# Tuning a nanobody against a HEPN domain protein

The target is a HEPN domain-containing protein from Methylocystis, possibly a single domain of it. The site is largely helical, with acidic D4 and E8 beside nonpolar I7 and L11, and a further patch around H15, F130 and Q134. Every structure and outcome here is a computational prediction, not an assay result.

Target sequence: MTYDELIELALERLHEAEALLNAGHWSGAYYLCGYSVELILKAHIAKQFRAFEIPDKNIVNAVWTHKLDKLLELAELGPDLEGRFKAAPQLQANWNTALGWNEGSRYRKIDETEARSLIEALSDPGNGVFAWIQSKL

Starting nanobody: QVQLVESGGGLVQAEGSLRLSCLVSGDADNVLIYGWYRQAPGKQREFVARIIIDGSLKYADSVRGRFTISKDNSKKTLYLQMGSLQPEDTAVYYCRLMSVGDYWGQGTQVTVSS

Predicted structure:
Amino acid sequence: MTYDELIELALERLHEAEALLNAGHWSGAYYLCGYSVELILKAHIAKQFRAFEIPDKNIVNAVWTHKLDKLLELAELGPDLEGRFKAAPQLQANWNTALGWNEGSRYRKIDETEARSLIEALSDPGNGVFAWIQSKL
Amino acid sequence: QVQLVESGGGLVQAEGSLRLSCLVSGDADNVLIYGWYRQAPGKQREFVARIIIDGSLKYADSVRGRFTISKDNSKKTLYLQMGSLQPEDTAVYYCRLMSVGDYWGQGTQVTVSS
Repeated sequence: MTYDELIELALERLHEAEALLNAGHWSGAYYLCGYSVELILKAHIAKQFRAFEIPDKNIVNAVWTHKLDKLLELAELGPDLEGRFKAAPQLQANWNTALGWNEGSRYRKIDETEARSLIEALSDPGNGVFAWIQSKL
Repeated sequence: QVQLVESGGGLVQAEGSLRLSCLVSGDADNVLIYGWYRQAPGKQREFVARIIIDGSLKYADSVRGRFTISKDNSKKTLYLQMGSLQPEDTAVYYCRLMSVGDYWGQGTQVTVSS
């Protein structure tokens, strides 16, 4: 998948999750919302590759993960995000909420409170995790 | 909040040209994708063209070579230059901005007569 395809897919997942939340399909909303962050982080990782460059095999293998903290590290955004926490404690709280997500959520029944909590942690205009990551692209 | 206002639509004869404008107002910081879509009567809305934040362009095959998407950041305006128009291009054209938010304009009618 290319940089632009990853961005399009990340936004599509986020907006689908919001639609599912509003329609009362909370487990689906929660599941898709976490993938939106995974995809936007992969877009940032994809940005690091130059045209006609053979990627480092270790980076290519490591990108096959759903762990958001690992993807943040591979995107080289860890120090930047952590450096924001002192000035933006709500962003830190939102990141901690996002770290509770993993692909195993497809086997969980998620209520409205938990689904809304994740979506708000990602999409808040001022302190949302997705909003912050997109600002780094 | 982001608001989108399209203009420049109208009636034009086949092989003619039109330039659509989309004025963007509000807090449009961090927009990742600027795009144009269209919807012909009785059909689903379809992709026309988009610009991604890195400047990368994409066009639907049906308009490639005839339409040009561009933006003017100083005027906060997205454009669609449409050339060699055909009756099949008749549709309501919508601008769209995608970020964390997903914003659509109200649309502008383009009608191409033979």

Numbering runs sequentially along each chain, and residues belong to the nanobody unless marked as the target's. Each mutant is compared with the parent sequence, the best design so far.

## 1. S99→R and G101→R

Engineered into the parent sequence, these CDR3 replacements loosen predicted binding. Position 99 keeps its backbone hydrogen bond to target H15, and R101, like the glycine, only grazes that histidine. The arginines add charge without finding partners, but the contacts do not explain the decline.

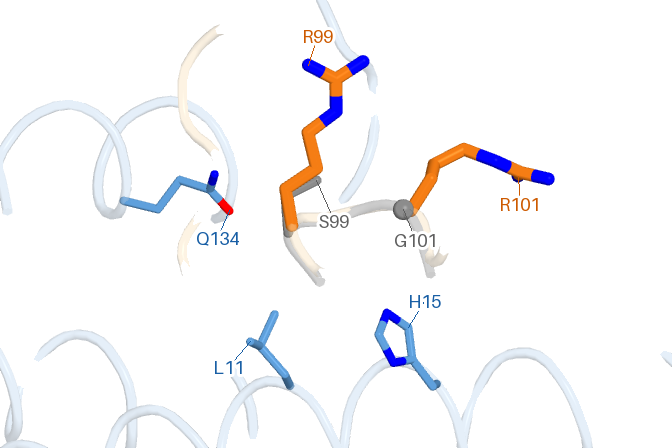
S99→R and G101→R near target L11, H15 and Q134, with old side chains gray, new ones orange and target residues blue. Throughout, dashed lines are the polar contacts of just the one model drawn; some don't hold up in repeat predictions, and the text doesn't count them.

## 2. L32→M, I33→E and G101→Y

Modelled with the target, this mutant is seemingly a far weaker binder, with no reliable placement. In the parent, CDR1 residues L32 and I33 both cover target I7 and L11, while G101 contributes little. I33 also touches target E8, so a glutamate there may be repelled.

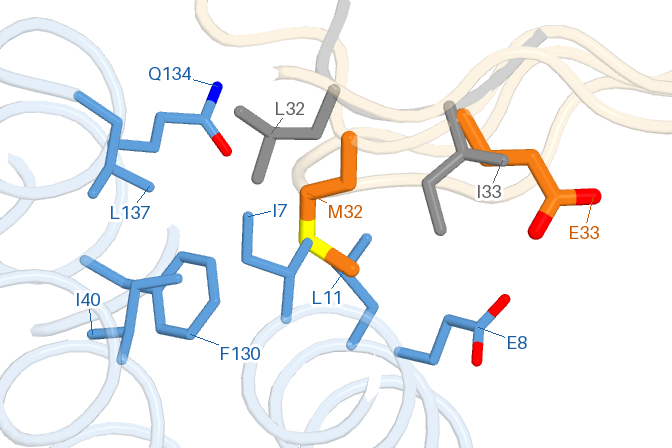
L32→M and I33→E beside target I7, E8, L11 and L137.

## 3. L32→I, I33→P and M98→W

These replacements produce far weaker predicted binding, and no dependable complex emerges. All the original side chains rest on target L11. Proline may distort CDR1, or tryptophan may crowd the surface under CDR3, but the effects cannot be separated.

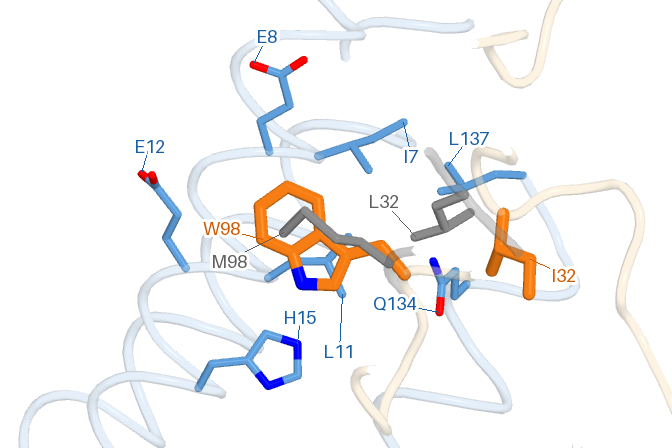
L32→I and M98→W around target I7, L11 and H15.

## 4. N30→K and S99→N

Predicted binding is on par with that of the parent sequence, which stays in place. In CDR1, K30 still lies against target S135 but lacks N30's backbone hydrogen bond to target Q134, so that bond may be dispensable. N99 keeps the link to target H15, which uses the backbone rather than the side chain.

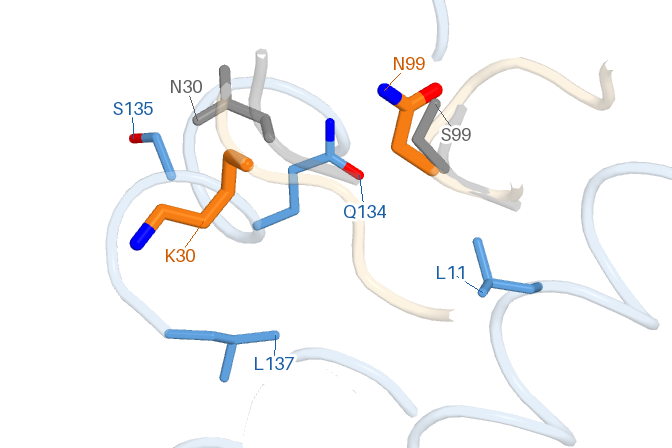
N30→K and S99→N with target L11, Q134 and S135.

## 5. L32→D and S99→G

Under these replacements, computed affinity falls steeply, and the nanobody has no convincing pose. L32 nestles among target I7, L11, Q134 and L137, a mostly nonpolar setting where aspartate would be costly to bury. Glycine may also loosen the backbone that bonds to target H15.

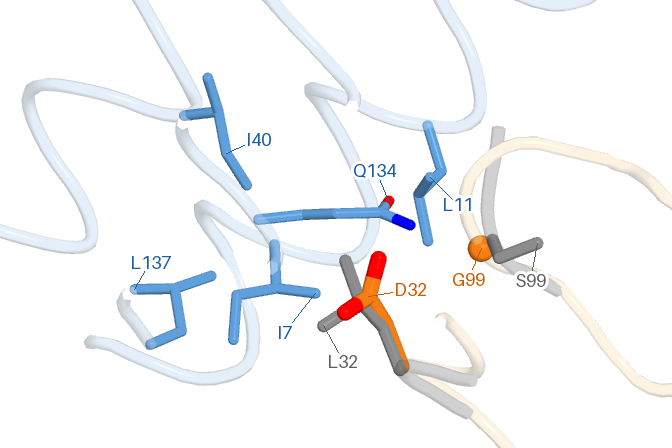
L32→D and S99→G near target I7, L11, Q134 and L137.

## 6. S56→K and V100→N

With these in place, predicted binding is far weaker, and the complex cannot be modelled with confidence. S56, in CDR2, only brushes target D4, whereas V100 fits against target S123, F130 and A131. Putting a polar amide in that spot is the likelier cause.

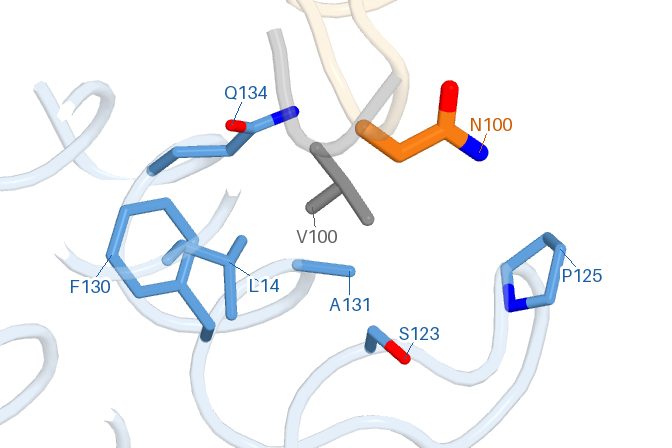
V100→N among target L14, S123, F130 and A131.

## 7. V31→I and S56→N

These replacements tighten predicted binding, and the mutant becomes the parent sequence. Where serine scarcely reaches target D4, asparagine lies against it and forms a hydrogen bond, a natural pairing of amide and carboxylate. Position 31, in CDR1, has no steady target contact either way, though it could help indirectly. The gain comes despite I33 leaving target I7 and R50 losing its salt bridge to target D4.

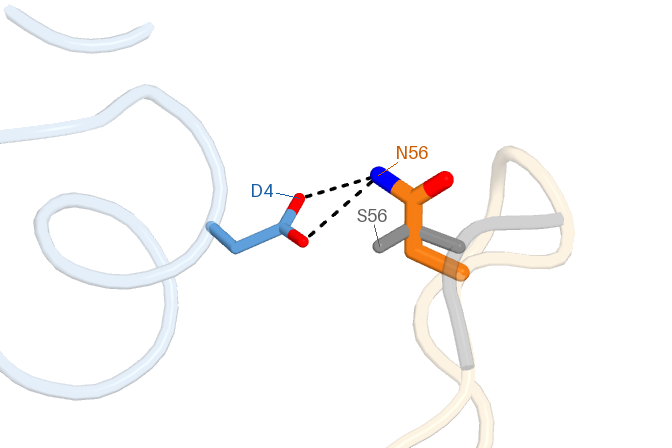
S56→N next to target D4.

## 8. I53→M, D54→N and N56→Q

This CDR2 mutant is seemingly a weaker binder in the model. M53 gains packing on target L137, but N54 gives up the aspartate's close contact with target Y3, and the longer Q56 touches target D4 without hydrogen bonding. M98 and V100 also lose their contacts with target H15. Together, these losses may outweigh the new packing.

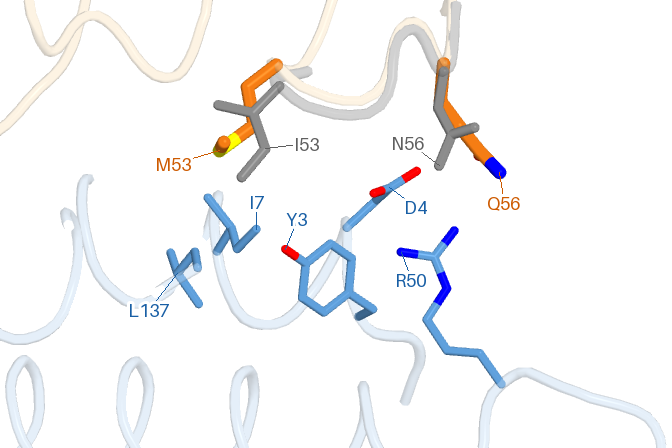
I53→M and N56→Q with target Y3, D4, I7 and L137.

## 9. I52→R, D54→S and N56→Q

The result is far weaker predicted binding, with no trustworthy pose. The parent's I52 lies across target D4, I7 and E8, with D54 on target Y3 and N56 bonded to target D4. Arginine might seem suited to the acids, but it may be too long for this close fit.

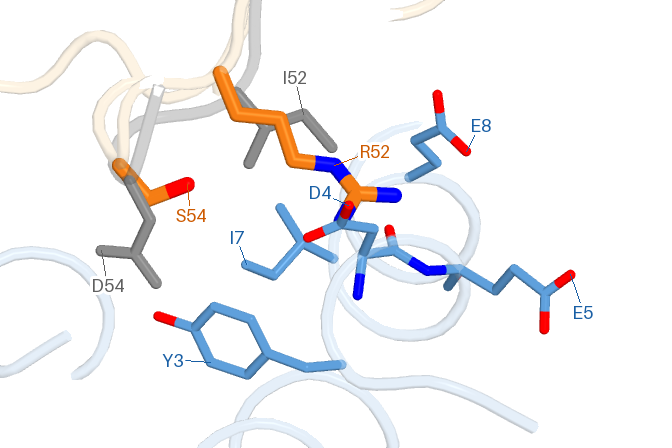
I52→R and D54→S along target Y3, D4, I7 and E8.

## 10. L32→K, R50→M and I53→V

Predicted binding is far weaker than that of the parent sequence. K32 abandons leucine's nonpolar contacts and merely skims target Q134. In CDR2, M50 touches target E8 but cannot form arginine's salt bridge. V53 settles on target I7 and K58 pairs with target E8, apparently too little compensation.

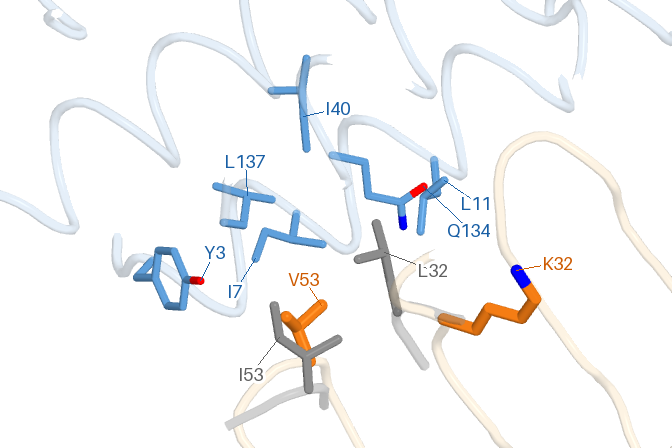
L32→K and I53→V near target I7, L11, Q134 and L137.

## 11. L32→I, I53→Y and G101→Y

Computed affinity moves upward, making this mutant the new parent sequence. I32 leaves target I7 but retains target L11, Q134 and L137. Both tyrosines occupy positions that previously made only glancing contact: Y53 rests on target L137 and hydrogen bonds to target K47, while Y101 lies against target P125. Their added reach plausibly helps, though no replacement is isolated.

Nearby, R50 regains its salt bridge to target D4, and I52 and D54 make new contacts with target Y3, while N56 loses its hydrogen bond. L32→I and G101→Y also appear in mutants 3 and 2, respectively, so a poor combination need not rule out each of its parts.

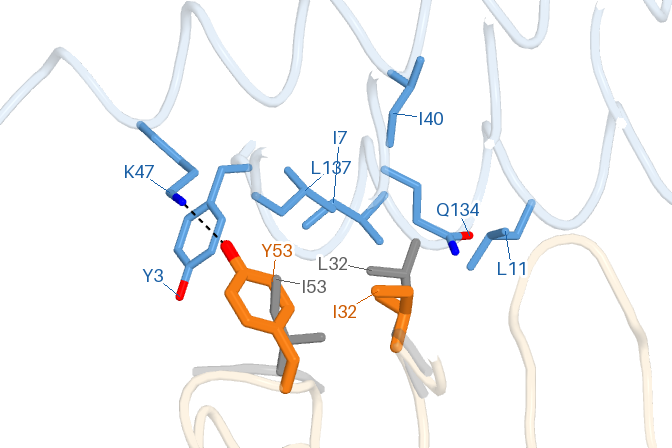
L32→I and I53→Y with target L11, K47, Q134 and L137.

## 12. I33→Y and R50→N

With this pair in place, predicted binding is far weaker, and no credible pose is found. Tyrosine may overfill the space I33 occupies against target E8 and L11. Asparagine lacks the length and charge behind R50's salt bridges to target D4 and E8.

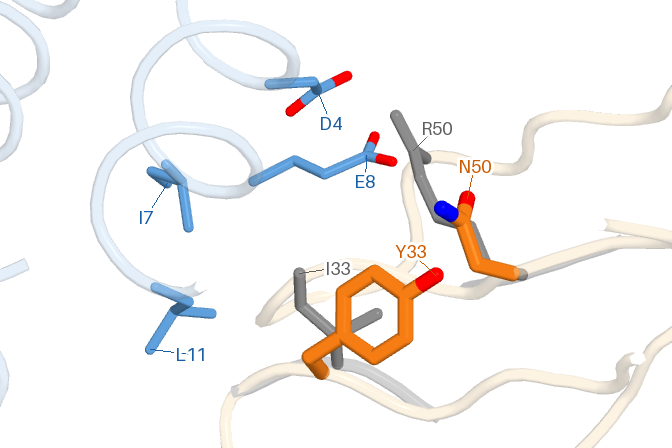
I33→Y and R50→N facing target D4, E8 and L11.

## 13. K58→R, S99→D and D102→L

These replacements greatly loosen predicted binding. In CDR2, the salt bridge from position 58 shifts from target E8 to target E5. Both CDR3 positions still contact target H15, yet N30, I32 and I52 lose their holds on target Q134, L137 and Y3, respectively. This suggests the whole nanobody sits differently.

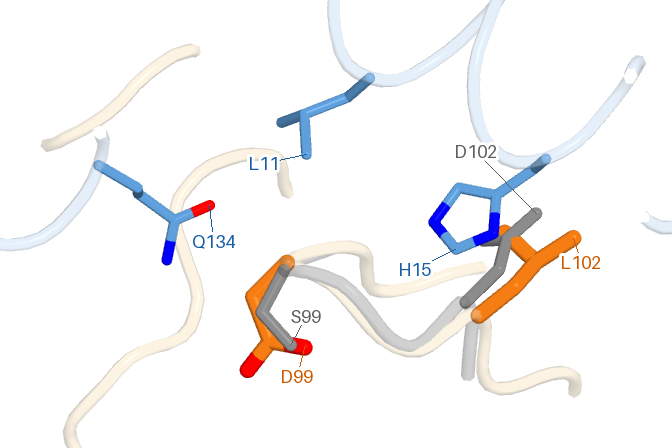
S99→D and D102→L near target L11, H15 and Q134.

## 14. S99→L and V100→T

This mutant is seemingly a far weaker binder, and its modelled position is uncertain. Both original residues bond through the backbone to target H15, and V100 tucks against target L14, F130 and A131. Threonine matches valine's shape but brings a hydroxyl to this nonpolar patch. That echoes V100→N, although L99 may share the blame.

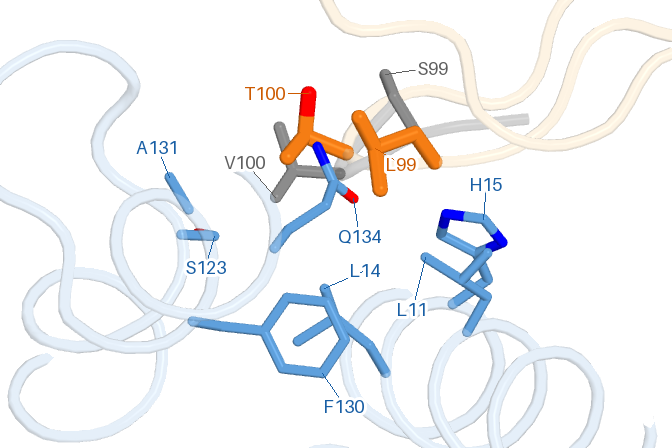
V100→T and S99→L around target L14, H15, F130 and A131.

## 15. Y53→R, D54→R and S99→T

These replacements produce far weaker predicted binding. R53 trades the tyrosine's contacts with target K47 and L137 for a hydrogen bond to the backbone of target Q134. R54 still touches target Y3, but loses its hydrogen bond and brings positive charge near target K47, probably causing repulsion. T99 keeps its backbone bond and N56 bonds to target D4 again, while I32, I52 and K58 all shed contacts.

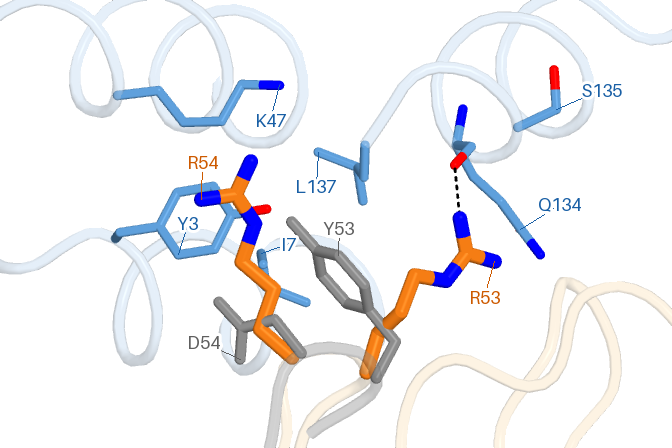
Y53→R and D54→R with target Y3, K47, Q134 and L137.

## What the predictions favor

The best design is mutant 11, carrying V31→I, L32→I, I53→Y, S56→N and G101→Y. It is predicted to bind far better than the starting nanobody, with moderate confidence in the interface.

Final sequence: QVQLVESGGGLVQAEGSLRLSCLVSGDADNIIIYGWYRQAPGKQREFVARIIYDGNLKYADSVRGRFTISKDNSKKTLYLQMGSLQPEDTAVYYCRLMSVYDYWGQGTQVTVSS

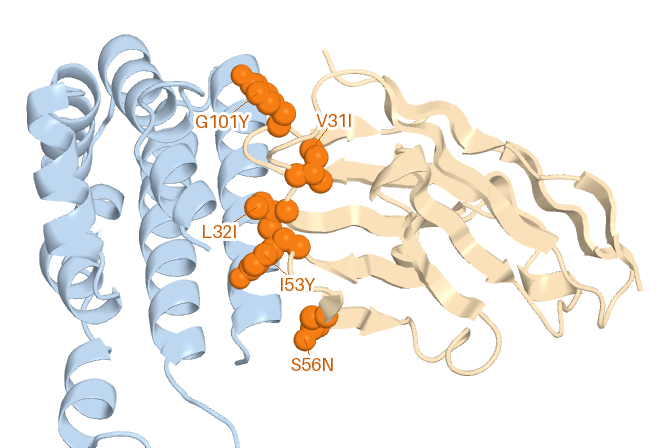
The final complex, with the target pale blue, the nanobody pale orange and the changed side chains as orange spheres.

Because replacements are tested in groups, these preferences are inferences. The predictions favor aliphatic side chains at 32, 33 and 98 around target L11, isoleucine at 52 against target Y3 and D4, and valine at 100 against target L14, F130 and A131. R50 and K58 supply positive charge for the target's acidic patch, while D54 and N56 offer short polar groups to target Y3 and D4. At the edges, tyrosine suits 53, reaching target K47 and L137, and 101, reaching target P125. The CDR3 backbone at 99 and 100 should stay bonded to target H15.

The predictions argue against charge at 32 or 33, proline or a large ring at 33, polar groups at 100, removing R50, and placing arginine near target K47.